Designing a nanobody against a CdiI immunity protein

A tryptophan, set on a helix with many acidic residues in the surrounding surface, was the most distinctive residue of the site considered here. The target was a CdiI immunity protein domain-containing protein from Actinomycetes, and the binder was a 123-residue nanobody with the binding loops CDR1, CDR2 and CDR3.

Target sequence: MIRDQVREFVRLGCPLPSEQDNSEEGDEAFDEMERALHAIEKPVTDEEARLLVTCFGDDDCFGLAWTLLHLVESAPSPVVTSRPADDANTWISRLWMRYQNSLAG

Starting nanobody: QVQLQESGGGLVQAGGSLRLSCAASGREFRKMPKGWFRQAPGKEREFVTAITSVAGSTNYADSVKGRFTISRDNAKNTAYLQMNSLKPEDTAVYYCAGIRDPDDDDPEWAAYWGQGTQVTVSS

Predicted complex (target, then binder):
């Protein structure tokens, strides 16, 4: 099941914008995305996590990418279960590494 | 080019109040979650509180809940820490920070730090 709160974020902020966008239009879009992302209650479902994982951009997005990463990680099952390619999105690689670290402990 | 300037520290009696300010330069800082950390003599820097940019979601260390309140004024690009019911154990240098993960209390995740302001609470 994908809840309305997740669908609303995906409509607004998928993928997350770059920190390099300094426009005023970008500022307003960011504010809406931040509100929508923080409105998603943890944990997410596995189906929601598979959708959310497609929304990572290229950088931290002023911290929204970390919030998104923690949402994806709240799902019952890991989304990234095999080693990503060397040129994969940094956040996909980070999810993989964090999952591997959780297994070592 | 983000620069952070804390103010409002000082000496206060136990039970008293202080308000710290963190003024920032740089429009990018408005978008970043803001937080306060503190470091007492001989101790590691510890998380106090954080607030998200616009959503206004807050997170507080257990030791300050109910006594400290974080707020922000985006028009002034400034974050505030209202400290009430101060205790001698609140004595520390307080640092404003721009942080990337407001749900993580690890200071290694802070992107920007202020210079710090001393708060001393006498018994």
């Amino acid at each position: 099941m994908i809840r309305d709160q997740v669908r609303e974020f995906v409509r607004l902020g998928c993928p997350l914008p770059s920190e390099q966008d300094n426009s005023e239009e970008g500022d307003e879009a960011f504010d809406e995305m931040e509100r929508a992302l923080h409105a998603i209650e943890k944990p997410v479902t596995d189906e929601e996590a598979r959708l959310l994982v497609t929304c990572f951009g290229d950088d931290d997005c002023f911290g929204l990418a970390w919030t998104l990463l923690h949402l994806v990680e709240s799902a019952p099952s890991p989304v990234v279960t095999s080693r990503p390619a060397d040129d994969a999105n940094t956040w996909i690689s980070r999810l993989w590494m964090r999952y591997q670290n959780s297994l070592a402990g | 080019q983000v620069q952070l300037q804390e103010s409002g520290g000082g000496l206060v009696q136990a039970g008293g109040s202080l308000r710290l300010s963190c003024a920032a330069s740089g429009r990018e800082f408005r978008k970043m979650p803001k937080g306060w950390f503190r470091q007492a003599p001989g101790k590691e820097r510890e998380f106090v509180t954080a607030i998200t940019s616009v959503a206004g979601s807050t997170n507080y260390a257990d030791s300050v809940k109910g006594r400290f309140t974080i707020s922000r004024d985006n028009a002034k690009n400034t974050a505030y820490l209202q400290m009430n019911s101060l205790k001698p154990e609140d004595t520390a240098v307080y640092y404003c920070a721009g942080i990337r993960d407001p749900d993580d209390d690890d200071p290694e995740w802070a992107a920007y730090w202020g210079q710090g302001t001393q708060v001393t609470v006498s018994s």

Nothing was measured: every structure was a prediction, and every effect on binding was computed from the modelled interface. Each round made one swap in the current lead, meaning the best design up to that point. Residues were numbered sequentially along each chain, without an antibody numbering scheme.

1. The V54D variant, changed in CDR2, was set against the starting design, and its predicted binding was inferior. A small hydrophobic side chain had become an acid. Neither design settled reliably on the target, so no contact could explain the loss, and the starting design remained the current lead.

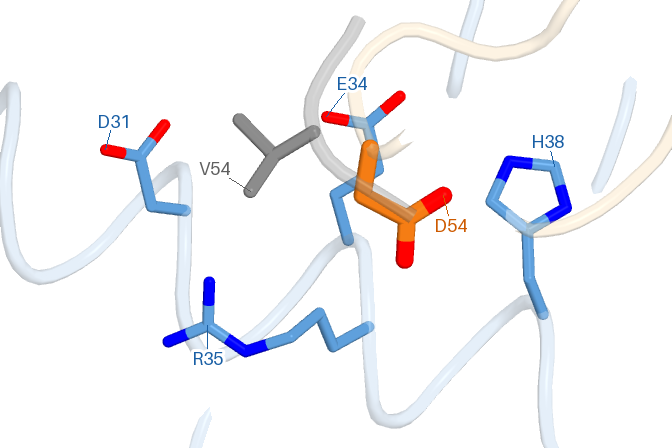
V54D, with the old side chain in gray, the new one in orange, and target Asp31, Glu34, Arg35 and His38 in blue. The close-ups each come from a single predicted structure, whose polar contacts are dashed; the text follows the consensus of the predictions, so the two can differ.

2. The computed outcome of T52S, also in CDR2, was a loss. Serine kept threonine's hydroxyl and gave up its methyl group, but the binder's placement was still too uncertain to interpret. Thr52 stayed.

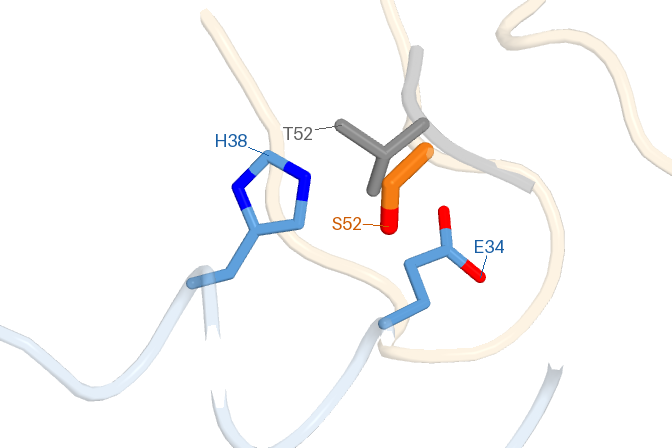
T52S beside target Glu34 and His38.

3. The binder with D101Y in CDR3 was predicted to underperform the current lead. Trading an acid for an aromatic ring again gave no trustworthy complex from which to read a cause, and the swap was dropped.

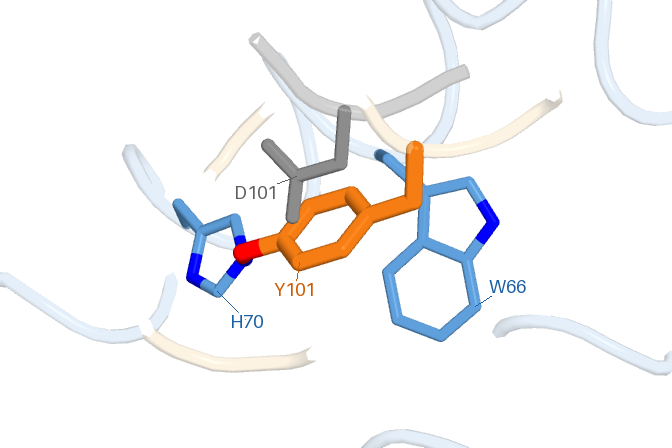
D101Y with target Trp66 and His70.

4. With K31R in CDR1, predicted affinity improved greatly over the current lead. The binder now took up a well-defined position. Its Arg31 formed a salt bridge with target Asp27, hydrogen-bonded to Asn22 and the backbone of Asp21, Ser23 and Gly26, and rested against Asn22, Phe30 and Phe62. Arginine's flat guanidinium group can donate hydrogen bonds over a wider span than lysine's amine, which probably suited this cluster of acceptors. The swap was carried forward.

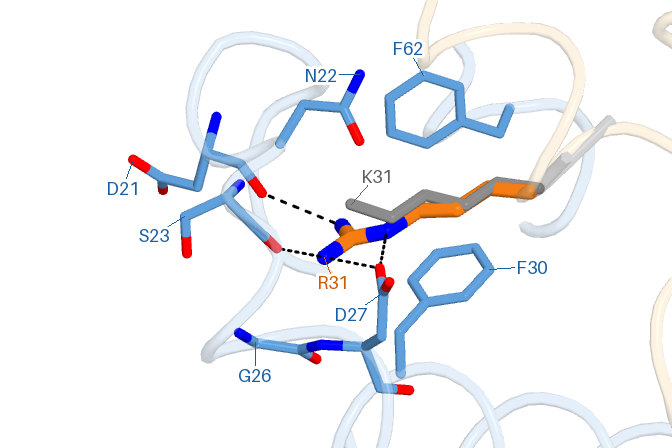
K31R among target Asp21, Asn22, Ser23, Gly26, Asp27, Phe30 and Phe62.

5. In the model, the R31Q variant looked like a far worse binder than the current lead. The placement became uncertain again. Glutamine can donate hydrogen bonds, but it is shorter and uncharged, and presumably could not hold the target's backbone and Asp27 as arginine had. Arg31 was retained.

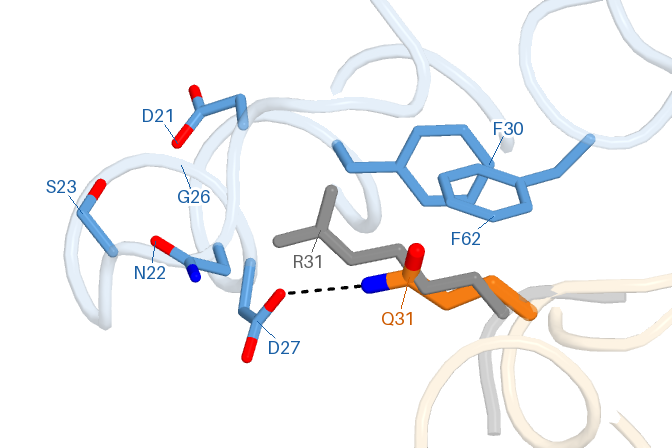
R31Q with target Asp21, Asn22, Ser23, Gly26 and Asp27.

6. When the CDR3 swap R100H was compared with the current lead, its modelled binding was inferior. Binder Arg100 had formed salt bridges with target Glu19 and Asp60. Histidine still touched Asp60 and hydrogen-bonded to it, but made neither bridge. It seemed to give up charge pairing with little in return, and was set aside.

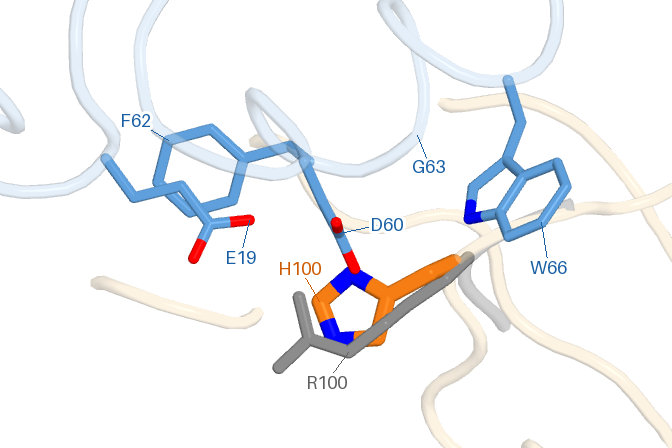
R100H near target Glu19, Asp60 and Trp66.

7. For predicted engagement of the target, R31L in CDR1 was a large loss. As with glutamine, no dependable arrangement remained. Leucine could in principle lie against target Phe30 and Phe62, but its side chain offers neither charge nor hydrogen bonds. Taken with lysine and glutamine, it suggested that the site needed arginine's charge and geometry together, and Arg31 stayed.

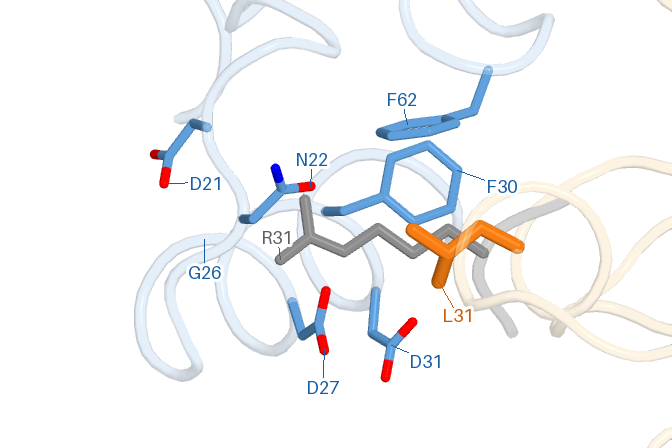
R31L with target Asn22, Asp27, Phe30 and Phe62.

8. The binder carrying V54Y in CDR2 was computed to fall far short of the current lead. Valine had nestled against target Asp31, Glu34 and Arg35, with its backbone hydrogen-bonded to Glu34. Tyrosine kept only the Arg35 contact, and binder Thr52 lost touch with target His38. The ring was probably too bulky for the loop to sit close to this helix, and valine was kept.

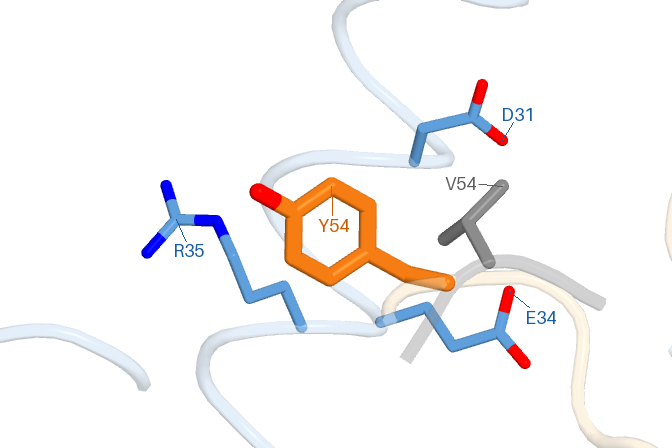
V54Y alongside target Asp31, Glu34 and Arg35.

9. After P33Y in CDR1, expected affinity improved over the current lead. Proline had only grazed target Phe62, whereas tyrosine hydrogen-bonded to His38 and Thr67 and lay against His38, Gly63 and Leu64. Elsewhere, binder Ala55 gained contact with target Glu34, while binder Arg100 lost its bridge to Glu19 and its close fit against Asp60. A ring with a polar tip apparently filled unused space well enough to outweigh those losses. Tyr33 joined Arg31 in the current lead.

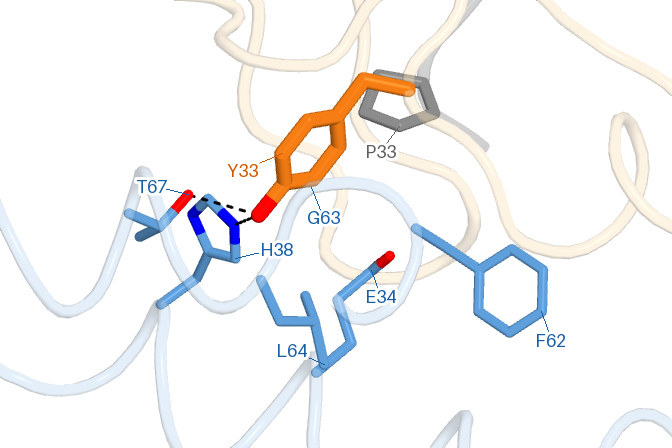
P33Y with target His38, Phe62, Gly63, Leu64 and Thr67.

10. The R100L variant, altered in CDR3, looked like a better binder than the current lead in the prediction. Arg100 had by now been pairing with target Asp60 and leaning on Trp66. Leucine gave up the salt bridge but fitted against Asp60, Gly63 and Trp66, although binder Asp101 lost its own Trp66 contact. Nonpolar packing beside the tryptophan seemed worth more here than the charge pair, and the swap was adopted.

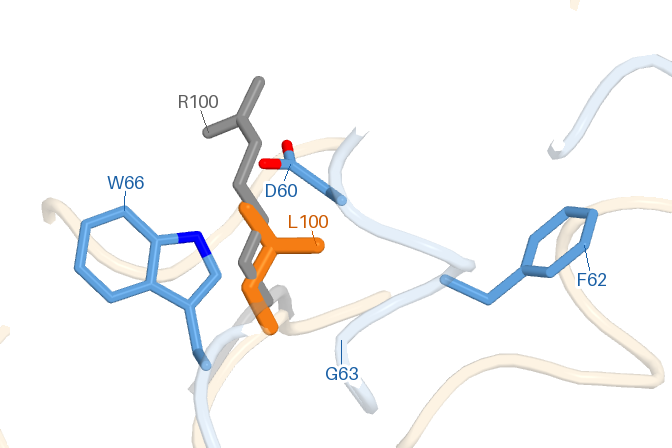
R100L beside target Asp60, Phe62, Gly63 and Trp66.

11. Set against the current lead, the L100E variant showed inferior predicted binding. Leucine's contacts disappeared, and the new carboxylate sat close to target Asp60. Lost packing and repulsion between the acids were the likely causes, and a new contact between binder Ala55 and target Arg35 did not compensate. Leu100 remained.

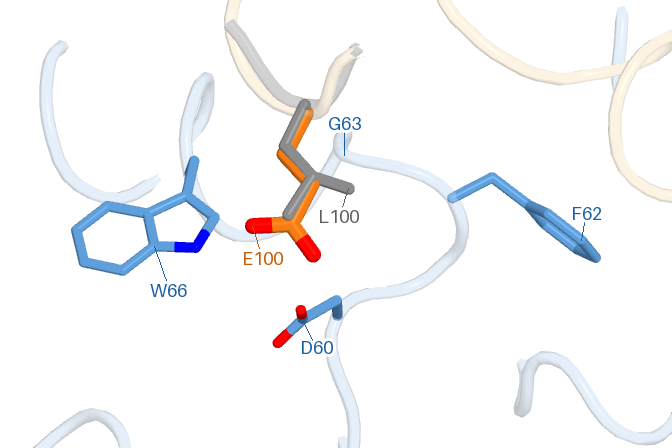
L100E beside target Asp60, Phe62, Gly63 and Trp66.

12. The modelled outcome of R30E in CDR1 was a large loss. Binder Arg30 had lain against target Asp27 and formed salt bridges with Asp27 and Asp31. Glutamate instead put a negative charge near Asp27, probably turning attraction into repulsion. Farther away, binder Ala55 and Leu100 lost their packing against target Glu34 and Trp66, respectively. The swap was discarded.

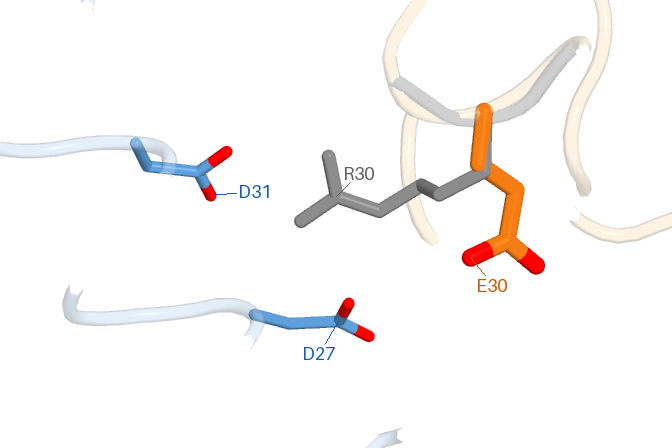
R30E with target Asp27 and Asp31.

13. The binder with R27H in CDR1 roughly matched the current lead in predicted binding. Its Arg27 had hydrogen-bonded to target Asn22 and the backbone of Asn22 and Ser23, touched Asn22 and Glu24, and formed a salt bridge with Asp27. Histidine lay against Asn22, Glu24 and Asp27 and hydrogen-bonded to Asp27, while binder Arg31 lost its bond to Asn22. The new contacts apparently sufficed, but with no gain, Arg27 stayed.

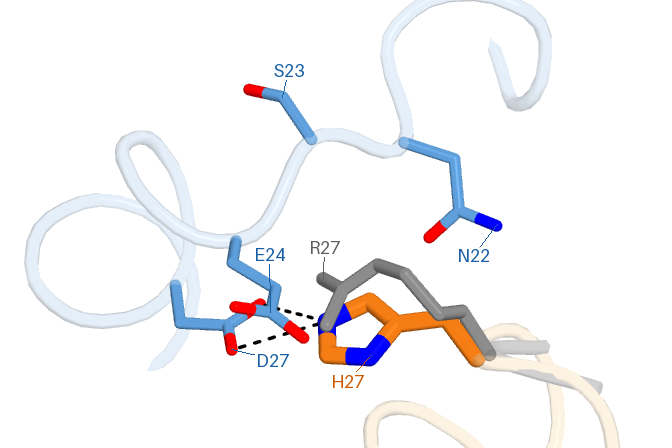
R27H near target Asn22, Ser23, Glu24 and Asp27.

14. With Y33K in CDR1, computed affinity fell sharply from that of the current lead. Lysine merely brushed target Phe62, losing tyrosine's hydrogen bonds to His38 and Thr67 and its fit against Glu34, His38, Gly63 and Leu64. Binder Ala55 let go of target Glu34, and binder Asp101 replaced Leu100 against Trp66. A flexible, charged chain seemed a poor substitute for the ring, and Tyr33 was kept.

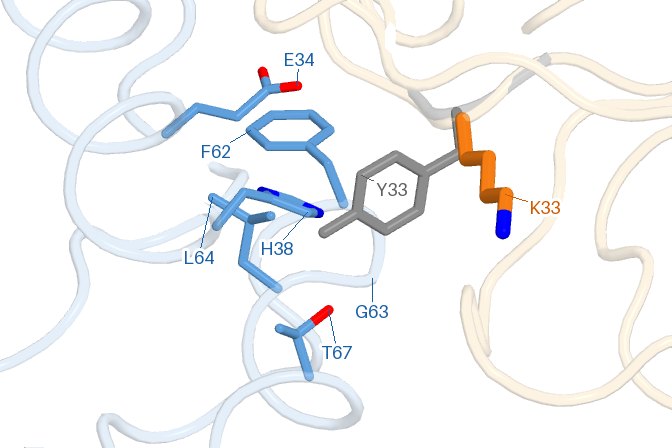
Y33K with target Glu34, His38, Phe62 and Thr67.

15. As modelled, the CDR1 variant R27P looked like a worse binder than the current lead. Arginine's network shrank to a glancing contact with target Asn22, and binder Arg31 again lost its bond to that residue. Histidine had tolerated the latter loss, so the likelier cause was proline's lack of reach and hydrogen-bond donors, or its rigid backbone. The swap was not kept.

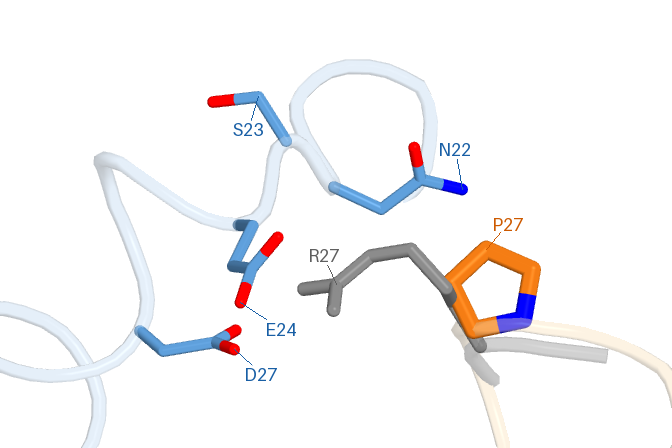
R27P near target Asn22, Ser23, Glu24 and Asp27.

16. The Y33L variant was compared with the current lead, and its predicted binding was far inferior. Leucine at this CDR1 position made no lasting contact with the target. In CDR2, Val54 parted from target Arg35 and Ala55 from Glu34, although binder Asp101 regained contact with target Trp66. Hydrophobicity alone apparently could not replace tyrosine's reach and hydroxyl, and the current lead stood.

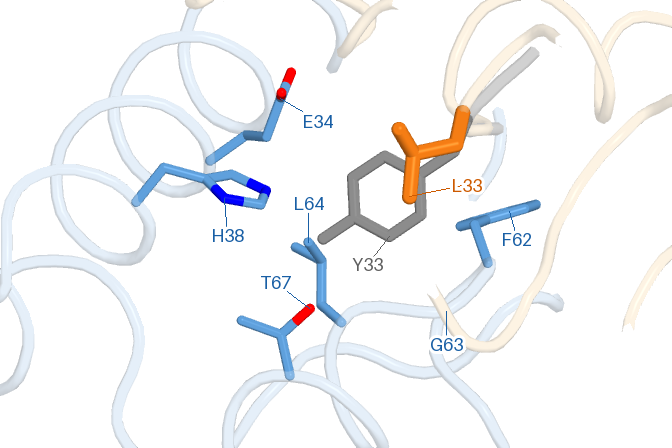
Y33L with target Glu34, His38, Leu64 and Thr67.

17. For engagement of the target, the computed result of S53W in CDR2 was a large loss. Tryptophan kept serine's backbone hydrogen bond to target Glu34 and added packing against that residue, while binder Ala55 lost its packing there. Crowding was possible, but this modest exchange of contacts did not explain so large a drop. Ser53 stayed.

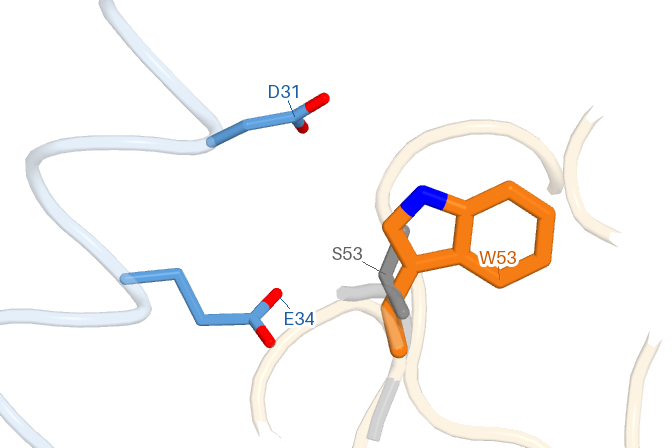
S53W alongside target Asp31 and Glu34.

18. The binder with Y33A in CDR1 was predicted to underperform the current lead. Alanine held none of tyrosine's contacts, and binder Ala55 and Leu100 no longer fitted against target Glu34 and Trp66, respectively. The loss was milder than with lysine or leucine, perhaps because an empty space cost less than an ill-fitting side chain. Tyrosine was retained.

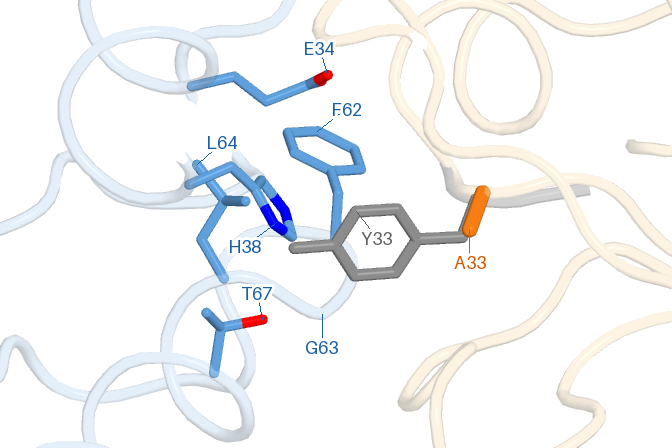
Y33A with target Glu34, His38, Leu64 and Thr67.

The best design overall came from round 10 and carried K31R, P33Y and R100L. It was predicted to bind far better than the starting nanobody, and its interface was modelled with confidence.

Final sequence: QVQLQESGGGLVQAGGSLRLSCAASGREFRRMYKGWFRQAPGKEREFVTAITSVAGSTNYADSVKGRFTISRDNAKNTAYLQMNSLKPEDTAVYYCAGILDPDDDDPEWAAYWGQGTQVTVSS

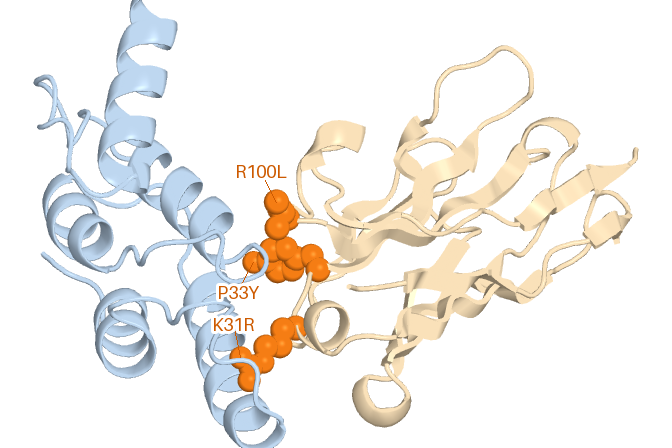
The whole final complex, with the target in pale blue, the binder in pale orange and the side chains changed by K31R, P33Y and R100L as orange spheres.

The predictions favored a binder whose CDR1 brought positive charge and hydrogen-bond donors to the target's acidic stretch from Asp21 to Asp31. Binder Arg31 was central, since lysine, glutamine and leucine there all left the complex ill-defined. Binder Arg30 paired with target Asp27 and Asp31, and position 27 accepted either arginine or histidine. At binder position 33 the models preferred tyrosine, whose ring and hydroxyl reached target His38 and Thr67. In CDR3 they favored nonpolar Leu100 beside target Trp66, and in CDR2 the compact Ser53 and Val54, whose backbones bonded to target Glu34.

By the same predictions, the things to avoid in the binder were acids at positions 30 and 100, where they faced target aspartates, large aromatic rings at 53 and 54, proline at 27, and any of the tested replacements for Arg31 or Tyr33.